Refining a nanobody against flagellar protein FliT

The target is the bacterial flagellar protein FliT: MAEHTAEAVLNLLKSWREAICTQVKALQEGNIETLEGFMQQSSKIQLHLQEIFKTSPRVLRDRQIAGLLRELHQDQGSIIEYLKGQTDELAREIATLRRNRTSLGGYKKKKDPSPRFMSKRT

The starting nanobody, numbered sequentially along its chain: QVQLVESGGGLVQPGGSLRLSCAASGSSFRFLAMGWYRQAPGEQRESVASMLSSGGTEYADSVKGRFTISRDNAKNTVALQMNSLKPEDTAVYYCHAFDVENGRGLHYWGQGTQVTVSS

This is the structural model for those sequences.
């Protein structure tokens, strides 16, 4: 009974680890669709783990489970922190564009037709 | 300041093996990801292998089954065991670390170590 529950939890934690791995790769590549999909998968795994922990809380005394759970929670948190920072940075850039556009409201200004080439950074 | 120090590059015959090592200094943090990139002359830098602090790994398809990444989180070190080396593996190999601080992604790079696979 307890051995089967611990094995089931370890399998879920390994699946969560794989999802986080793909999220980090997607984040570094700018692949937003992949990132969203695997964050949703992580959320489903977390909910399943919470249900198991409610009914079988003794499984959390297993050192391997507790250690891996802590590591994955921390790694997932880092991805969330990065995404919040990117959202805040984008919001600040939008605010700057709005101020600049308001300042130029009495003039008609032709925009750069190739903004991607102008914004490229290595 | 974080510095990544690489070792283990060199010249080896096809079919041979090399072990690359990288140690990070100047940081008390476990990096979210550590790994290896490579760049051959005239090519773009590409990911070879990476490993999360929680143990998850990713490999380029071209190295799966031949290369093995390992990591010691306590020492902030990462190693790449490269077996069954091919001339196509010839490149400068860079140690890479990634973390997040104050909502920003932080990338750290070593200076690179040359791996040459040639008869």

All structures and binding outcomes here are computed predictions, not measurements.

In trial 1, with G to S at position 103 and H to Y at position 107, predicted binding comes out weaker than for the starting design, our initial running best. Both swaps lie in the binder's CDR3 loop. Y107 settles against target Q28, but the backbone hydrogen bonds from binder positions 102 and 103 to target E81 disappear, a loss that may outweigh the new contact.

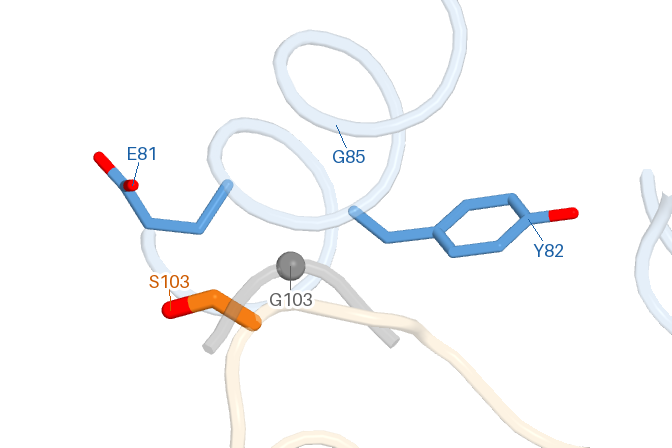
G to S at position 103 near target E81, Y82 and G85, with the old side chain gray, the new one orange and target residues blue. Each close-up shows one of several predicted models, with close polar atoms joined by dashes; the text goes by what most predictions agree on, which may be fewer bonds.

For the trial 2 variant, G to N at position 103, modelled binding probably persists unchanged. The same hydrogen bonds go, but the asparagine rests against target E81 and G85, which may compensate. The swap is not kept.

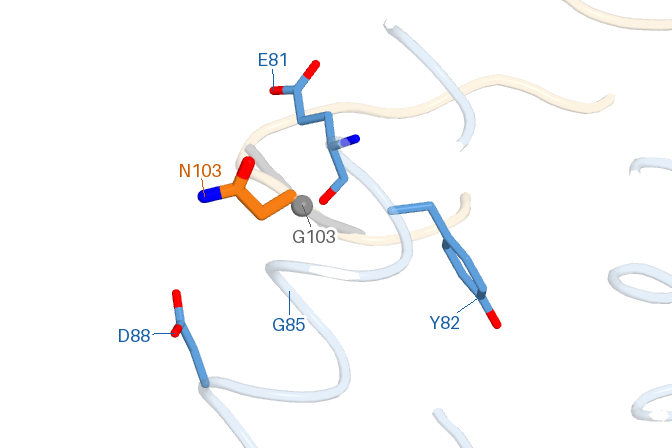
G to N at position 103, with target E81, Y82, G85 and D88.

Trial 3 pairs V to M at position 100 with G to Q at position 103, and the binder is predicted to stick less tightly. The methionine reaches target L27 and I79 while leaving S78 and E81, and the glutamine lies against target G85. The backbone hydrogen bonds to target E81 vanish again, and neither swap is retained.

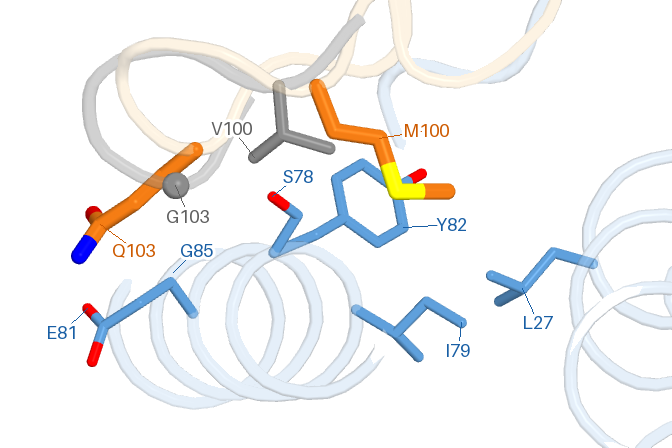
V to M at position 100 and G to Q at 103, with target L27, I79, E81, Y82 and G85.

Trial 4 makes L to V at position 32, S to N at 54, E to L at 58 and R to L at 104. The computed bond with the target is far weaker than in the running best. Previously, binder L32 lay against target V24, D75 and S78, while binder S54 hydrogen-bonded to target R17 and D75. The variant cannot be placed reliably, so its contacts offer no explanation.

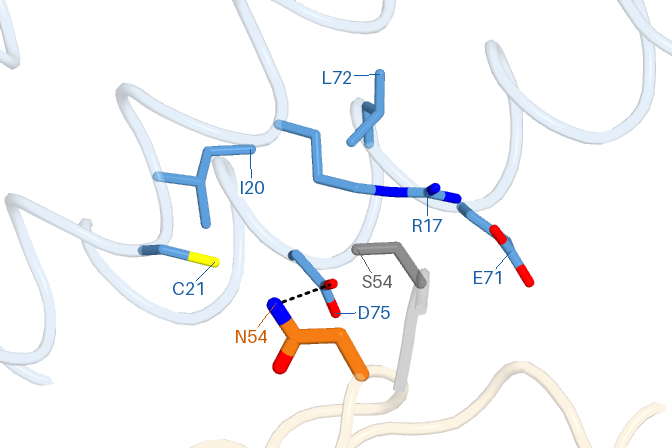
S to N at position 54, with target R17, E71 and D75.

Trial 5 swaps F to R at position 98, and predicted affinity decreases. The phenylalanine only grazes target Q28, and the arginine only brushes target V24, L27, Q28 and Y82. A charge without a partner may be unwelcome beside this largely nonpolar patch.

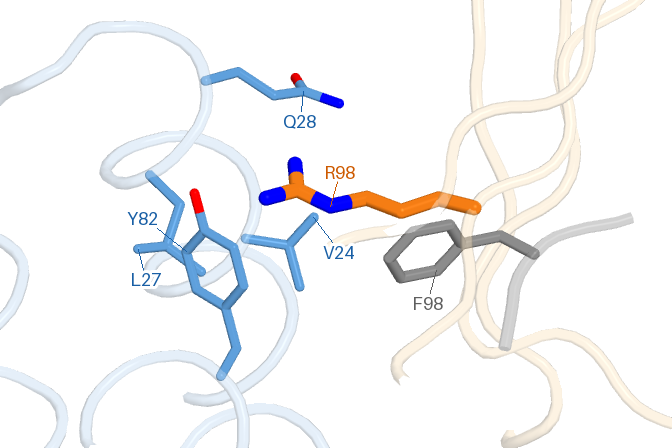
F to R at position 98, with target V24, L27, Q28 and Y82.

In trial 6, with A to L at position 33 and G to R at position 105, predicted binding comes out stronger. In CDR1, L33 packs against target V24, which alanine scarcely reached. In CDR3, R105 stretches across target L27, Q28, G30 and Y82 and hydrogen-bonds to the Q28 backbone. Both larger side chains seem to fill unused space, although binder E58 loses touch with target C21. This becomes the running best.

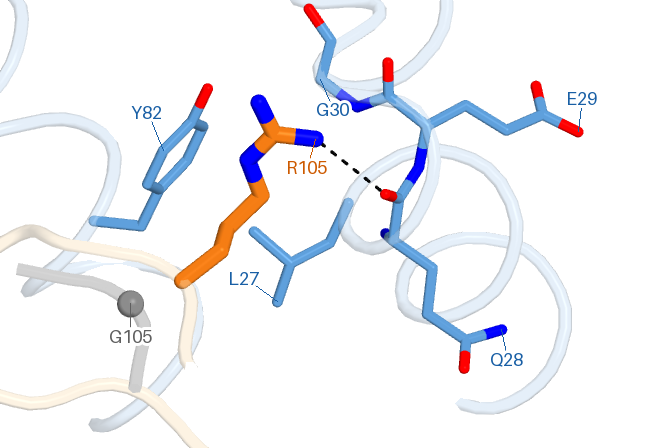
G to R at position 105, with target L27, Q28, G30 and Y82.

For the trial 7 variant, L to M at position 52, S to G at 54, N to G at 102 and R to Y at 105, modelled binding deteriorates sharply. The swaps remove the serine hydroxyl that bonds to target D75 and the arginine that bonds to the target Q28 backbone. Either loss could matter, but no dependable structure emerges to show which.

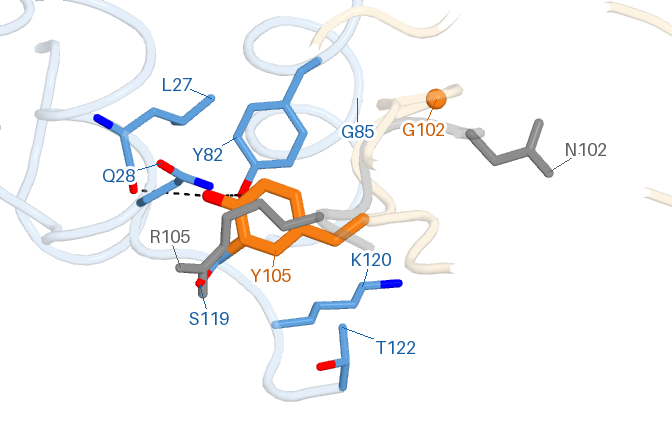
R to Y at position 105 and N to G at 102, with target L27, Q28, Y82 and G85.

Trial 8, R to N at position 30 with G to L at position 56, is predicted to make the binder stick far less tightly. Binder R30 had a salt bridge to target E71 and a hydrogen bond to Q74, whereas the short, neutral asparagine makes neither. The new leucine meets target R17, E18 and C21, but nearby binder S54 loses its hydrogen bonds to target D75. Extra packing looks like poor payment for these polar contacts.

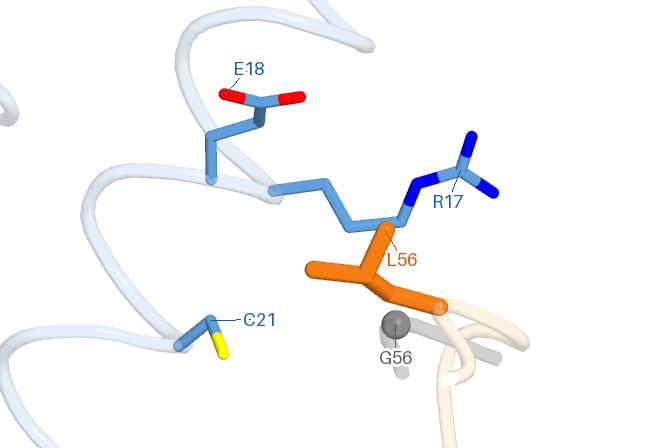
G to L at position 56, with target R17, E18 and C21.

In the trial 9 variant, L to T at position 52, the computed bond is stronger than in the running best. This CDR2 residue keeps target C21 and V24 but lets go of I20, and binder S54 loses its backbone bond to target R17. In exchange, binder L33 reaches target Q28, and binder R105 bonds to the target L27 backbone. The smaller side chain may let the surrounding loops seat better. T52 joins the running best.

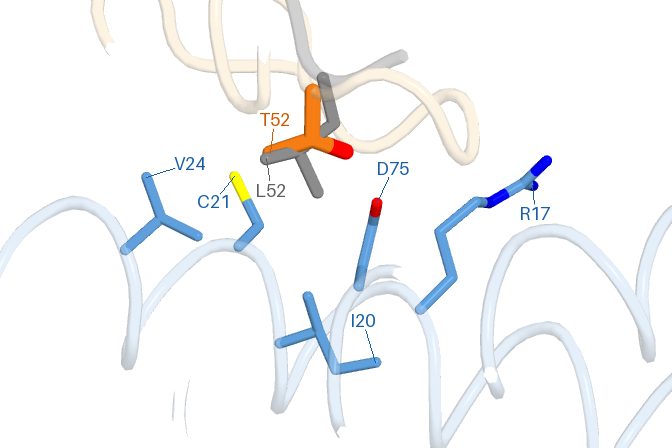
L to T at position 52, with target I20, C21 and V24.

Trial 10 makes L to G at position 32, S to G at 54, E to P at 58 and F to L at 98, and predicted affinity decreases. Binder position 32 gives up its packing against target V24 and D75, position 54 keeps only a backbone bond to D75, and position 98 leaves target V24, L27 and Q28. The nanobody shifts, and new hydrogen bonds from its S47 and S50 to target Q28 apparently fall short of compensating.

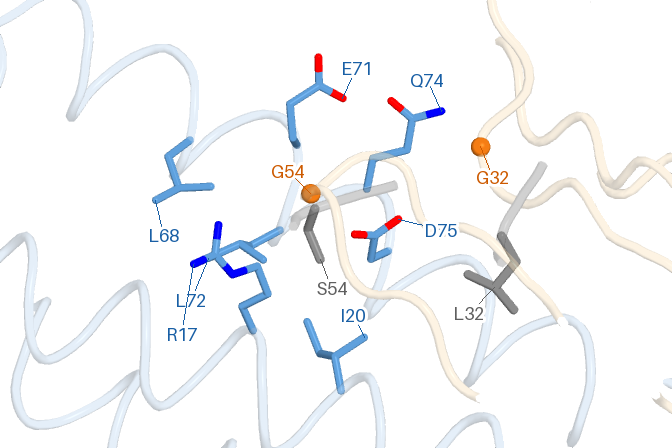
S to G at position 54 and L to G at 32, with target E71, L72, Q74 and D75.

In trial 11, with S to I at position 28, E to D at 58, V to L at 100 and G to N at 103, predicted binding comes out stronger. Binder L100 trades target L27 and S78 for the hydrophobic I79 while keeping Y82. Binder N103 hydrogen-bonds to target G85, Q86 and E89, and binder Y37 and H96 now engage target Q28. Binder I28 has no lasting contact, and D58 only skims target C21 and K25. All four swaps are carried forward, though this trial cannot divide the credit.

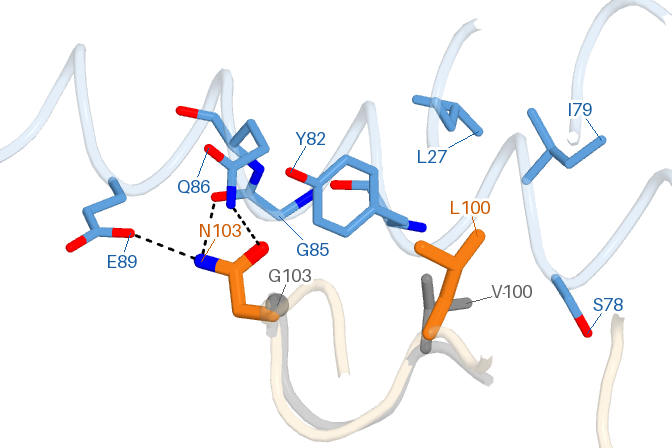
G to N at position 103 and V to L at 100, with target I79, Y82, G85, Q86 and E89.

For the trial 12 variant, G to Q at position 55 and H to Y at position 96, modelled binding probably stays level. Binder Q55 adds a hydrogen bond to target E71, and binder Y96 adds one to target Q28, where histidine already packed. Such bonds may merely replace bonds to water. The running best stands.

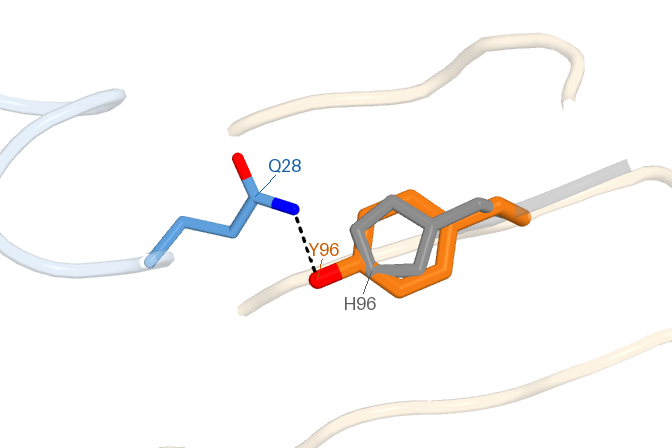
H to Y at position 96, with target Q28.

Trial 13 brings L to I at position 32, L to D at 33, L to N at 100 and R to G at 105. Put simply, the binder is expected to stick far less tightly. Polar groups replace the leucines facing target V24, I79 and Y82, and the arginine's bond to the target L27 backbone is removed. Lost hydrophobic contact is a plausible cause, but the complex is too uncertain to confirm it.

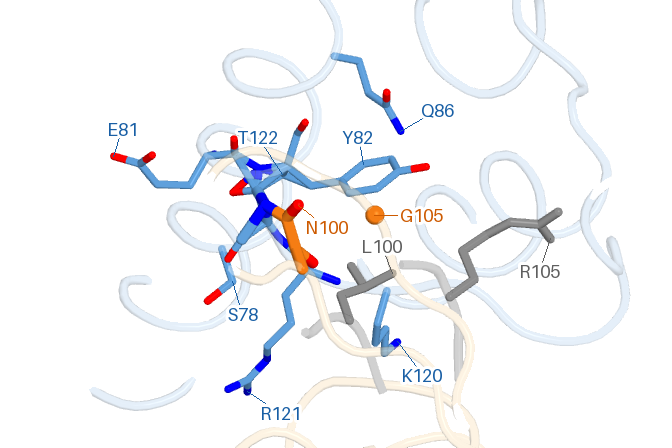
L to N at position 100 and R to G at 105, with target S78, E81, Y82 and Q86.

In the trial 14 variant, D to E at position 58 and N to G at position 103, the computed bond is about as strong as in the running best, which stays. Binder E58 rests on target K25, while binder G103 keeps only a backbone bond to target Q86. Undoing half of trial 11 thus costs little, so the asparagine's network may matter less than it appears. L100 becomes the likelier source of that gain, although it is not separated from I28.

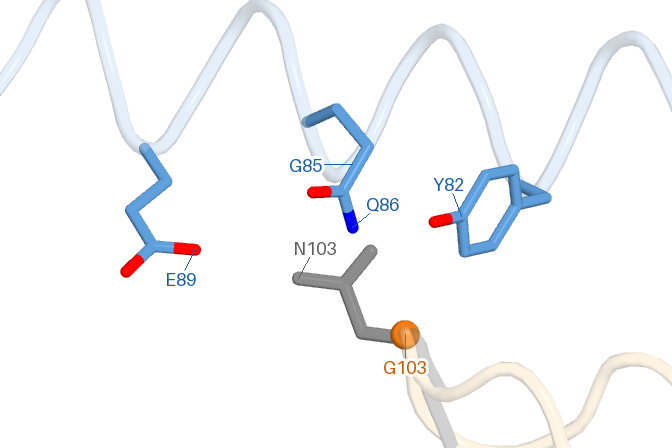
N to G at position 103, with target G85, Q86 and E89.

Trial 15 swaps L to F at position 32 and N to Y at position 103, and predicted affinity falls steeply. Binder F32 adds target I79 to its contacts, Y103 loses most of the asparagine's hydrogen bonds, and binder H96 leaves target Q28. Since trial 14 tolerates losing those bonds, bulk at one or both positions is the more plausible problem.

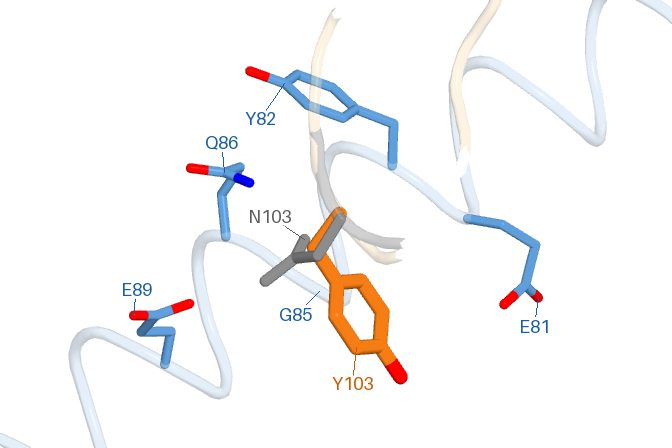
N to Y at position 103, with target Y82, G85, Q86 and E89.

In trial 16, with G to N at position 56 and R to S at position 105, predicted binding comes out far weaker. The short serine loses the bond to the target L27 backbone and hardly reaches Y82. Binder N56 engages target R17, E18 and C21, but binder T52 leaves target V24, and binder S54 leaves target E71 and L72. As in trial 8, a side chain at position 56 seems to unsettle its CDR2 neighbours.

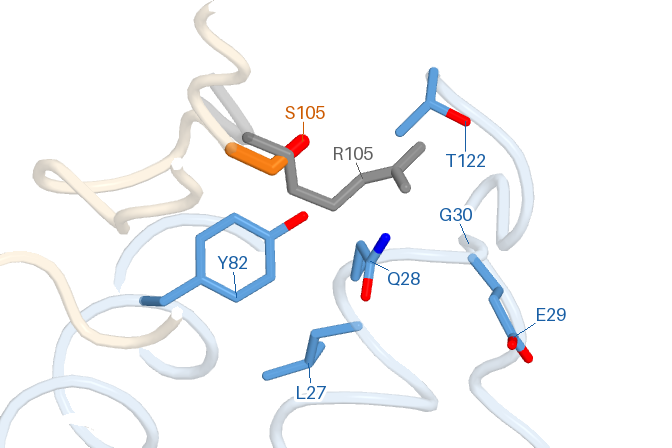
R to S at position 105, with target L27, Q28 and Y82.

For the trial 17 variant, L to R at position 32, S to H at 53, G to E at 55 and N to Y at 103, modelled binding deteriorates greatly. Binder R32 exchanges target V24 and D75 for S78, and position 53 now hydrogen-bonds to target E71 instead of D75. Binder E55 gains nothing, and Y103 retains only its packing against target G85. A looser hold around target D75 may contribute.

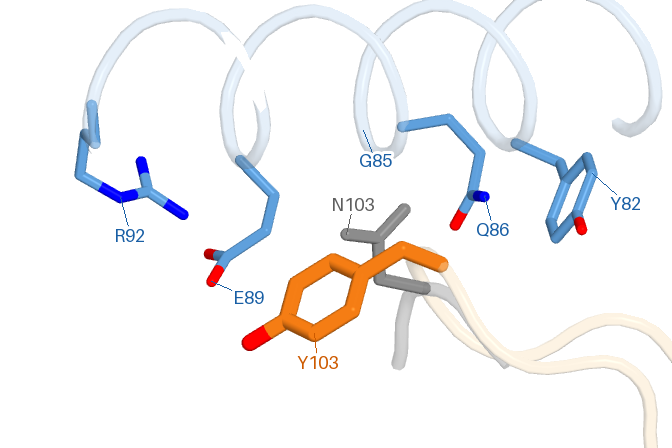
N to Y at position 103, with target G85, Q86, E89 and R92.

Trial 18 makes T to M at position 52, S to N at 54, N to G at 103 and R to L at 105, and the binder is predicted to stick much less tightly. Binder M52 adds contacts with target I20 and D75, but N54 loses the backbone bond to D75. Binder G103 exchanges the asparagine's network for a backbone bond to target Y82, and L105 keeps Y82 without bonding to target L27. Binder R30 also loses target Q74, and binder Y37 and H96 lose target Q28, suggesting a disturbance across the interface.

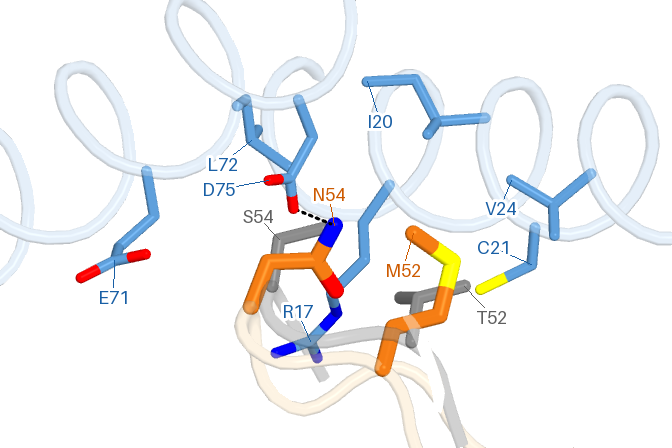
S to N at position 54 and T to M at 52, with target R17, I20, C21, V24 and D75.

The best design is that of trial 11, predicted to bind far more strongly than the start, with a confidently modelled interface. It carries I28, L33, T52, D58, L100, N103 and R105.

Its sequence is: QVQLVESGGGLVQPGGSLRLSCAASGSIFRFLLMGWYRQAPGEQRESVASMTSSGGTDYADSVKGRFTISRDNAKNTVALQMNSLKPEDTAVYYCHAFDLENNRRLHYWGQGTQVTVSS

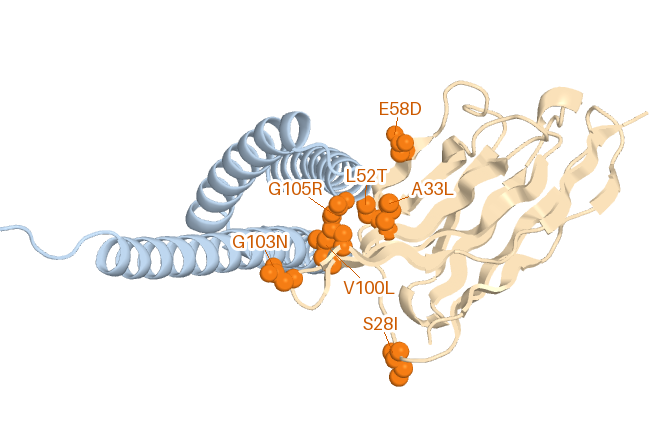
The whole final complex, with the target pale blue, the binder pale orange and side chains that differ from the start as orange spheres.

Against FliT, the predictions favor hydrophobic side chains over target V24, L27, I79 and Y82, supplied by binder L32, L33, F98 and L100, with a compact threonine at position 52. At the acidic target E71 and D75, they favor a positive charge at binder position 30 and small hydrogen-bonding serines at 53 and 54. They also favor arginine at binder position 105, long enough to lie on target Y82 and bond to the L27 backbone. Binder Y37, H96 and H107 add contacts around target Q28, and position 103 accepts asparagine or glycine.

The predictions disfavor arginine at binder position 98 and, on the less direct evidence of combined swaps, replacing L32, S54 or R105, adding a side chain at 56, placing tyrosine at 103, or making 33 and 100 polar. Added contacts alone do not assure a predicted gain, so judge each swap also by what its neighbours lose.